Interviewer: The binder covers a surface of aromatic side chains, arginines and exposed backbone on HI_1415, a glycosyl hydrolase family 19 domain-containing protein from Haemophilus influenzae.

The target sequence is: MTMMISEVTFNKIFPHAVKGVYQAISAQIEKAGCVNKMQQAMFLAQCGHESGGFIRFKENLNYSWLGLSQTFRKYFPDPLTAKKYERKPELIANRIYANRLGNGDEKSGDGWKYRGRGLIQITGKDNYAAFRKWLGRDIEPEDVAGNLDLSVKTAVWYWKCYELAELNSVEKVTRRINGGLNGIDERCKLYRALMVTDND

The starting minibinder, 65 residues long, is: MTFEQRLIQALDSDDDDDSSPAATIRRIKRYLRDFERINGAGSNSPYASLLRRFLREEQRRLARQ

This is the structural model for those sequences.
Amino acid sequence: MTMMISEVTFNKIFPHAVKGVYQAISAQIEKAGCVNKMQQAMFLAQCGHESGGFIRFKENLNYSWLGLSQTFRKYFPDPLTAKKYERKPELIANRIYANRLGNGDEKSGDGWKYRGRGLIQITGKDNYAAFRKWLGRDIEPEDVAGNLDLSVKTAVWYWKCYELAELNSVEKVTRRINGGLNGIDERCKLYRALMVTDND
Amino acid sequence: MTFEQRLIQALDSDDDDDSSPAATIRRIKRYLRDFERINGAGSNSPYASLLRRFLREEQRRLARQ
Repeated sequence: MTMMISEVTFNKIFPHAVKGVYQAISAQIEKAGCVNKMQQAMFLAQCGHESGGFIRFKENLNYSWLGLSQTFRKYFPDPLTAKKYERKPELIANRIYANRLGNGDEKSGDGWKYRGRGLIQITGKDNYAAFRKWLGRDIEPEDVAGNLDLSVKTAVWYWKCYELAELNSVEKVTRRINGGLNGIDERCKLYRALMVTDND
Repeated sequence: MTFEQRLIQALDSDDDDDSSPAATIRRIKRYLRDFERINGAGSNSPYASLLRRFLREEQRRLARQ
């Protein structure tokens, strides 16, 4: 094992992380191209931000009607429509992801079937197909949320596919991921904390 | 909110209330132009990759009108 950030440091920074996730990351992080401490800290900071501190490996679609109207206005343009969907994650997913990311229409059920899962929330029929192809074996979408090694492997795939290990600043990685600086203060705070040595 | 949800929100919900395929295409092209100005054309980016996929999806919607 070549993880240069100790489990003690990891648990201080991510105190609510799912049990076993540090071990799953440690086993795979070099395959993501993260071979030095800076690269590993970047991987942990960014994935930690995306997963709410390694708590969430499946997206939460349990929106109120008001939340639906504010967040997905095109799909829920009026209160009556939004109220029919409120607190019904399956129906919500099938509507907001219809005809996107390789999904079929709302009736297909693809939006729910291929909802975001894993460390970096892979979403959509085409993304799951690309991951399965890269992985070289069949998996069910639910396995990505229910299997820590597979959840982490989605981030390995993502890091490799987009060559994120080659970038040398929190800002550069953040812009590459989301096109801007969404969450930059937290990502920087996490990165700096992870770069502190264990004899801190 | 996932990265995909946030992008869908930005593209399909805005202050001018124009969610037509043509308006969405213009927004996607603007976001891609802004990204490429900062990061270089052809940068290998999940953000740019997703925008290009959404662009193709919206262009197909427009062609069916």

How do they meet?

Designer: The binder's first helix lies against target residues including Y63, F72 and Y97. The loop before its third helix meets target Y162 and R176, and the third helix runs past target R100 and L101. All structures and outcomes here are computed, and none is measured in a lab.

Interviewer: The first candidate changes the binder by F to L at position 3, D to G at position 17 and S to T at position 19. What happens?

Designer: It is predicted to bind worse than the start. Originally, binder F3 in the first helix rests against target I177 and N178. In the following loop, binder D17 forms a salt bridge with target R73, and binder S19 touches target K74. The candidate cannot be placed reliably, so its new contacts are unknown.

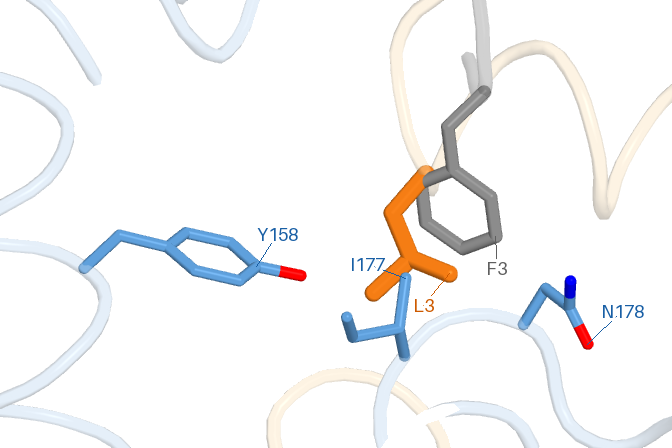
F to L at position 3, with the old side chain gray, the new one orange, and target Y158, I177 and N178 blue. Dashes in these pictures mark polar contacts in a single prediction; a bond that most other predictions lack is treated as absent in the text.

Interviewer: What about F to L at position 3 and D to G at position 17 with Q to A at position 9?

Designer: Computed binding goes down. Alanine shortens a first-helix side chain that meets target T71, and glycine cannot keep the salt bridge. With the new arrangement uncertain, no single substitution can be blamed.

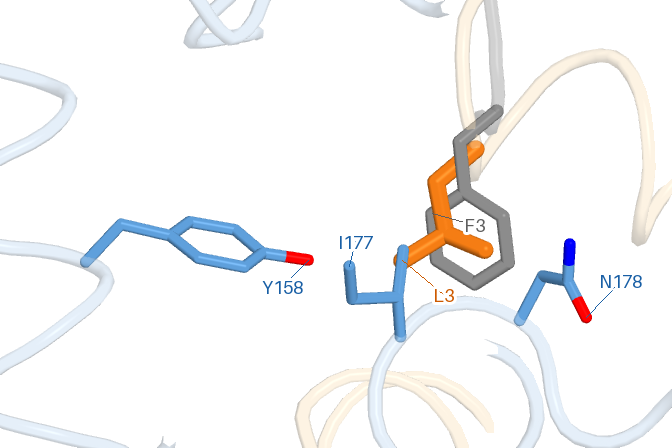
F to L at position 3, beside target Y158, I177 and N178.

Interviewer: And R to I at position 6, S to W at position 45 and R to W at position 61?

Designer: The modelled interface deteriorates. Binder R6 touches target N182, while binder S45 and R61 hydrogen-bond to the backbone of target R176 and N99 respectively. Bulky hydrophobic replacements may suit those polar contacts poorly, though there is no dependable structure to confirm it.

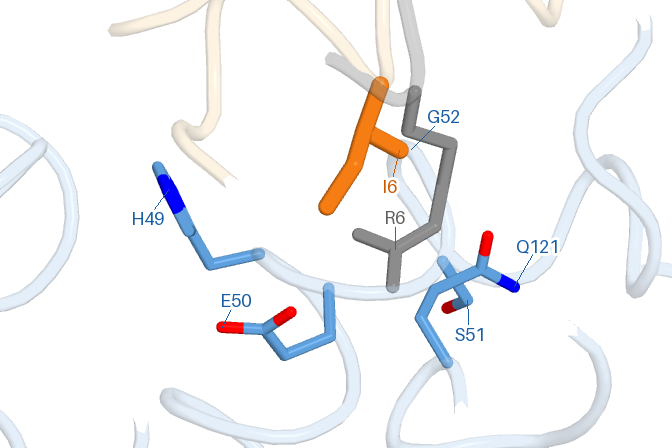
R to I at position 6, with the old binder overlaid on the new pose, near target H49, E50 and Q121.

Interviewer: How does F to N at position 3 fare with F to P at position 54?

Designer: It is predicted to bind worse, and its placement is unclear. Both aromatic rings go, including the one that binder F54 lays against target R100 and L101. Proline also lacks the backbone hydrogen needed within a helix, so it may distort the third one.

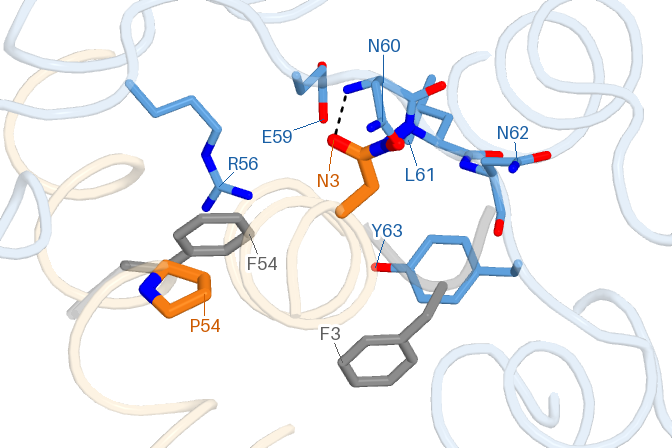
F to N at position 3 and F to P at position 54, with the old binder overlaid on the new pose, near target E59, N60 and Y63.

Interviewer: Suppose F to L at position 3 comes with F to Y at position 54.

Designer: Computed binding is about level, so the start remains the incumbent, the best design so far. Leucine stays hydrophobic and tyrosine keeps the ring, which may explain the tolerance, but the new contacts are unresolved.

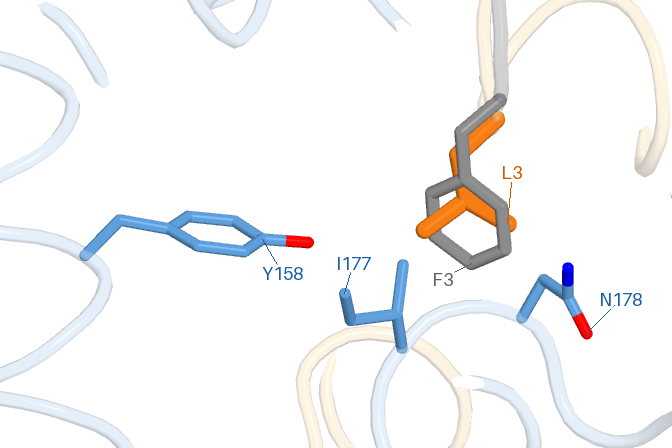
F to L at position 3, shown with target Y158, I177 and N178.

Interviewer: What follows from S to D at position 45 and Y to T at position 47?

Designer: The modelled interface deteriorates, leaving no trustworthy arrangement. In the incumbent, binder S45 bonds to target R176's backbone, and binder Y47, early in the third helix, covers target N178 and G179. Aspartate cannot donate a hydrogen bond as serine does, and threonine probably covers less surface.

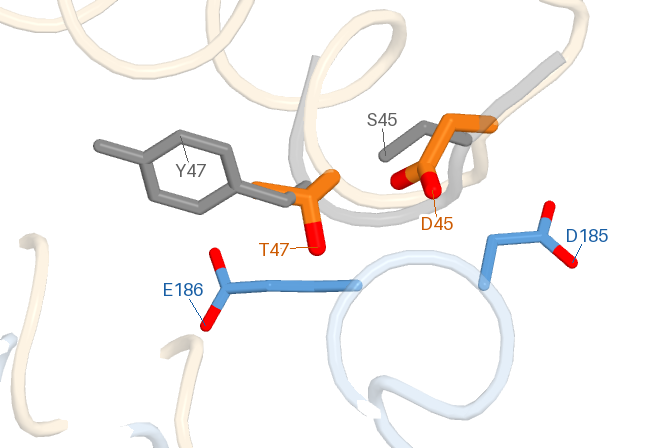
S to D at position 45 and Y to T at position 47, with the old binder overlaid on the new pose, near target D185 and E186.

Interviewer: Next come F to S at position 3 and E to T at position 57.

Designer: That pair lowers computed binding. Binder E57, in the third helix, makes a salt bridge with target R100 and a hydrogen bond to target L101's backbone. Short, neutral threonine may lose both, while serine offers little packing. That is inference, since the new geometry is uncertain.

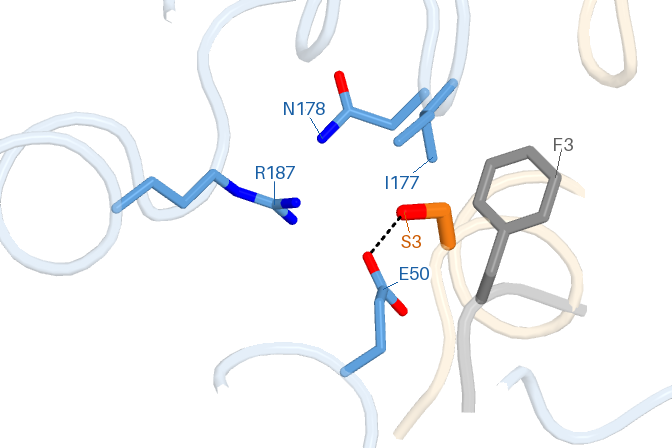
F to S at position 3, with target E50, I177, N178 and R187.

Interviewer: And N to W at position 39 with R to E at position 61?

Designer: This candidate is predicted to bind worse. Binder N39, in the second helix, only grazes target R175. Binder R61 sits near the similarly charged target R100, so glutamate looks attractive there. Without a reliable placement, the contacts don't explain the result.

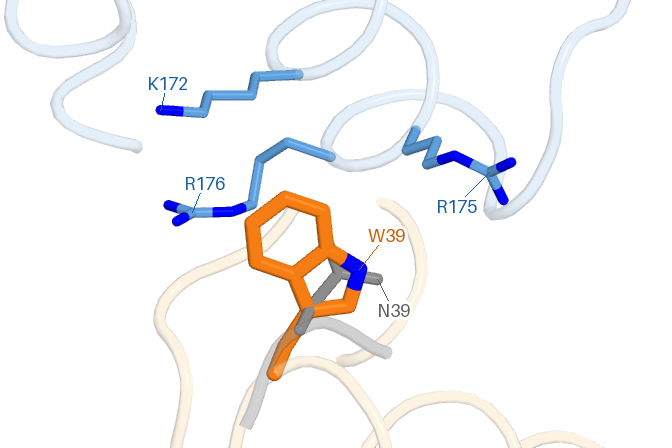
N to W at position 39, near target K172, R175 and R176.

Interviewer: What of F to E at position 35 and N to L at position 44?

Designer: Computed binding drops, and the binder's position is in doubt. Binder F35, in the second helix, lies against target G179. Binder N44, in the loop, touches target Y162 and hydrogen-bonds to target C161's backbone. Trading a ring for a charge could hurt, as could leucine's fit in that loop.

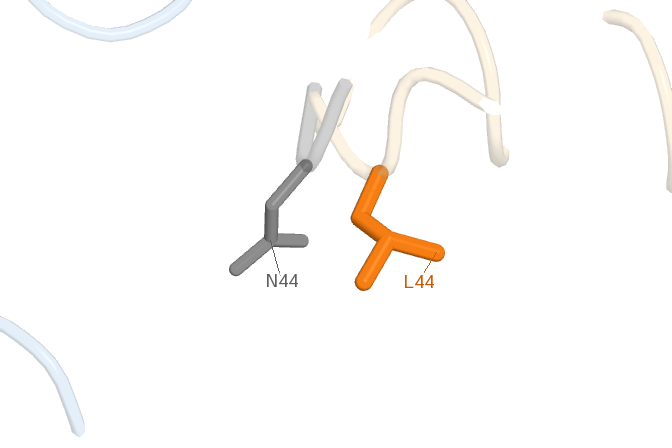
N to L at position 44, with the old binder overlaid on the new pose.

Interviewer: How about S to T at position 19 with I to E at position 38?

Designer: The modelled interface improves greatly, and this becomes the incumbent. Binder T19 touches target K74 as serine did, while binder E38 only brushes target R175, which isoleucine rested against. A negative charge may suit that arginine-rich patch, but these contacts don't account for so large a gain, and neither substitution is isolated.

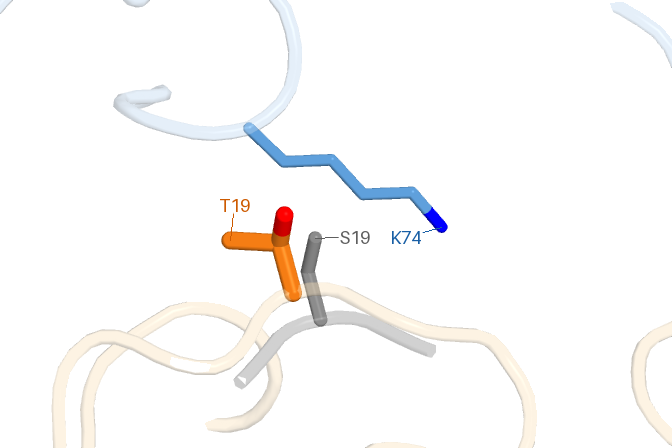
S to T at position 19, beside target K74.

Interviewer: On that incumbent, what do F to L at position 3 and E to P at position 4 do?

Designer: Computed binding goes up, and both are kept. Binder L3 still meets target N178 but no longer I177. Binder P4 stays against target T123 without glutamate's hydrogen bond. Elsewhere, binder Y47 and E57 gain hydrogen bonds to the backbone of target I177 and G102 respectively. Proline often suits a helix's first turn, so the pair may help the binder settle.

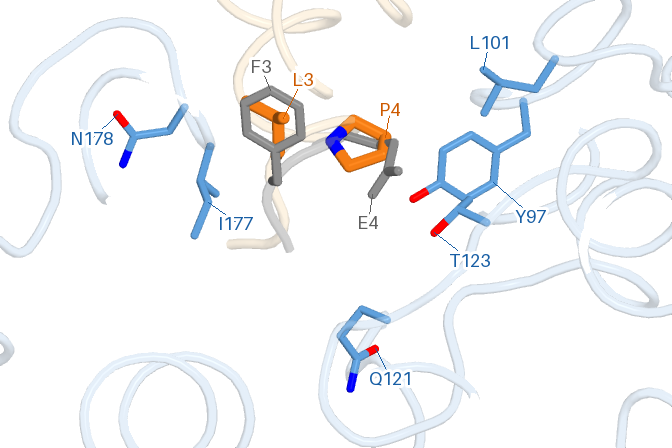
E to P at position 4 and F to L at position 3, among target Y97, T123, I177 and N178.

Interviewer: Then Q to E at position 5 with N to P at position 44?

Designer: The modelled interface holds roughly steady, and the incumbent stays. Binder Q5 hydrogen-bonds to target E59 and Y63, whereas glutamate keeps only the Y63 bond and puts a like charge beside E59. Binder P44 loses the bond to target C161 but touches target E163. New hydrogen bonds from binder T2 to target E59 and Y97 may offset the losses.

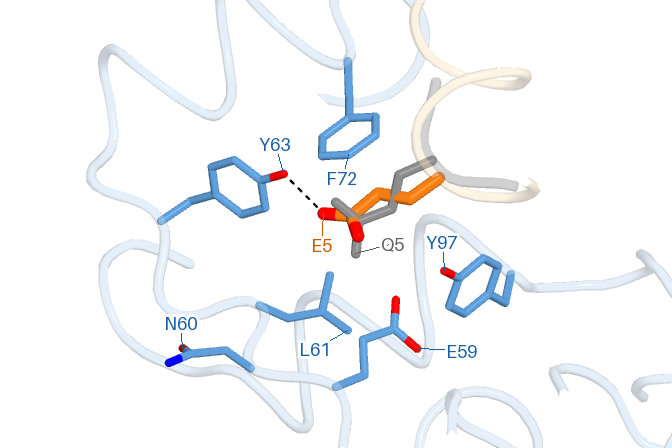
Q to E at position 5, among target E59, L61, Y63 and F72.

Interviewer: Consider I to L at position 8, E to V at position 57 and R to S at position 61.

Designer: Computed binding falls sharply, with no credible placement. All three original side chains sit around target R100. Binder I8 also meets target F72 and Y97, while binder E57 and R61 bond to nearby target backbone. Valine cannot make those side-chain bonds, serine has little reach and leucine branches differently, so this patch may lose several supports together.

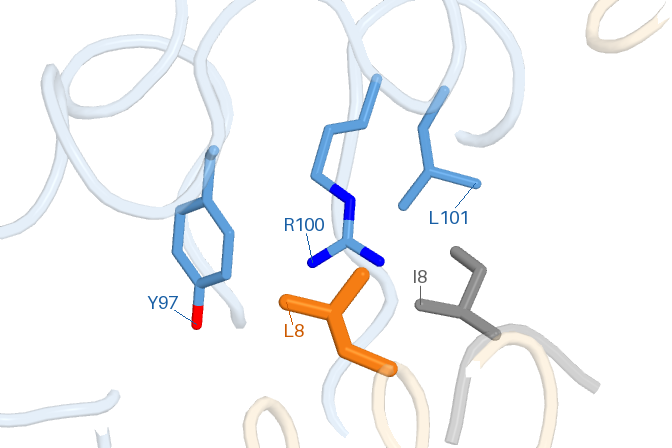
I to L at position 8, with the old binder overlaid on the new pose, near target Y97, R100 and L101.

Interviewer: What if N to P at position 44 accompanies F to Y at position 54?

Designer: It is predicted to bind far worse, and its contacts cannot be trusted. Proline removes the side-chain bond to target C161, and tyrosine adds a hydroxyl to the ring lying against target R100 and L101. Yet each substitution appears in an earlier candidate that comes out level, so the combination or the surrounding sequence may be responsible.

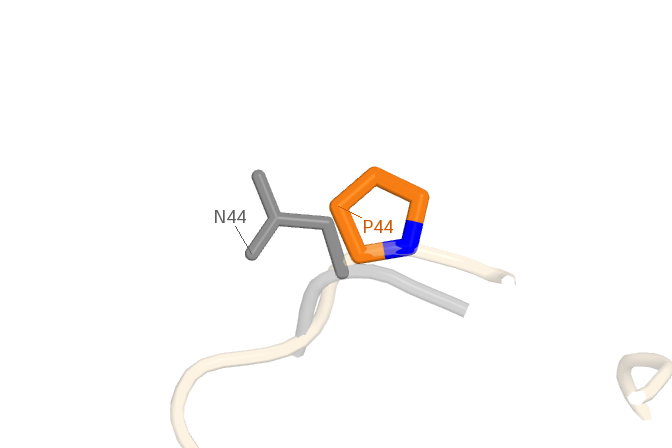
N to P at position 44, with the old binder overlaid on the new pose.

Interviewer: And Q to F at position 9, D to G at position 17 and N to P at position 44?

Designer: The modelled interface improves, and all three carry forward. Binder F9 meets target T71 as glutamine did, now with a hydrophobic ring. Binder D17 hardly reaches target R73 in the incumbent, whereas G17 hydrogen-bonds to it through its own backbone. Binder P44 gives up the target C161 bond, lies against target Y162 and E163, and keeps its backbone bond to target R176. Glycine may let one loop turn while proline steadies the other, but the credit belongs to the group.

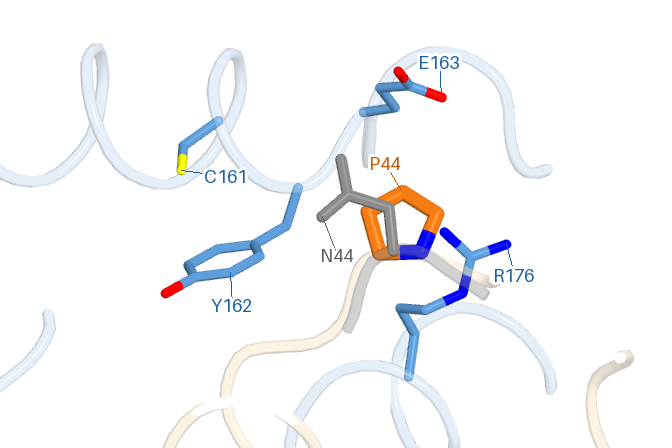
N to P at position 44, beside target C161, Y162, E163 and R176.

Interviewer: Which design is best overall?

Designer: That last candidate, which is predicted to bind far better than the start, with a confidently modelled interface. It carries L3, P4, F9, G17, T19, E38 and P44. Here binder E38 forms a salt bridge with target R175, though it also lies near the like-charged target E171.

Its sequence is: MTLPQRLIFALDSDDDGDTSPAATIRRIKRYLRDFERENGAGSPSPYASLLRRFLREEQRRLARQ

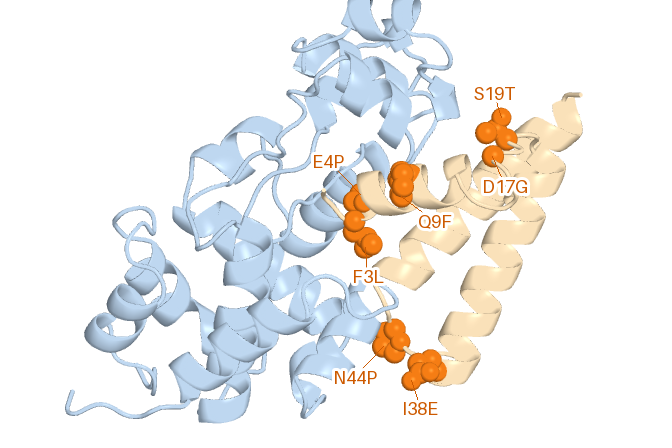
The whole final complex, with the target pale blue, the binder pale orange, and side chains that differ from the start as orange spheres.

Interviewer: So what does this target want from a binder?

Designer: The predictions favor a first helix with L3 and P4 near its start, a hydrogen-bonding Q5 facing target E59 and Y63, and hydrophobic I8 and F9 toward target F72 and T71. Around target R100 and L101, they favor phenylalanine at binder position 54 and glutamates at 57 and 58, supplying packing, a bond to the target backbone and a salt bridge.

Along target R175 to G179, they favor an acidic side chain at binder position 38, proline at 44, a small hydrogen-bond donor at 45 and an aromatic ring at 47. Binder G17 and T19 suit the edge at target R73 and K74.

They disfavor candidates that strip several polar contacts, put proline inside the third helix, or pair binder P44 with Y54. Because the substitutions all come in groups, these preferences are firmer for combinations than for any single position.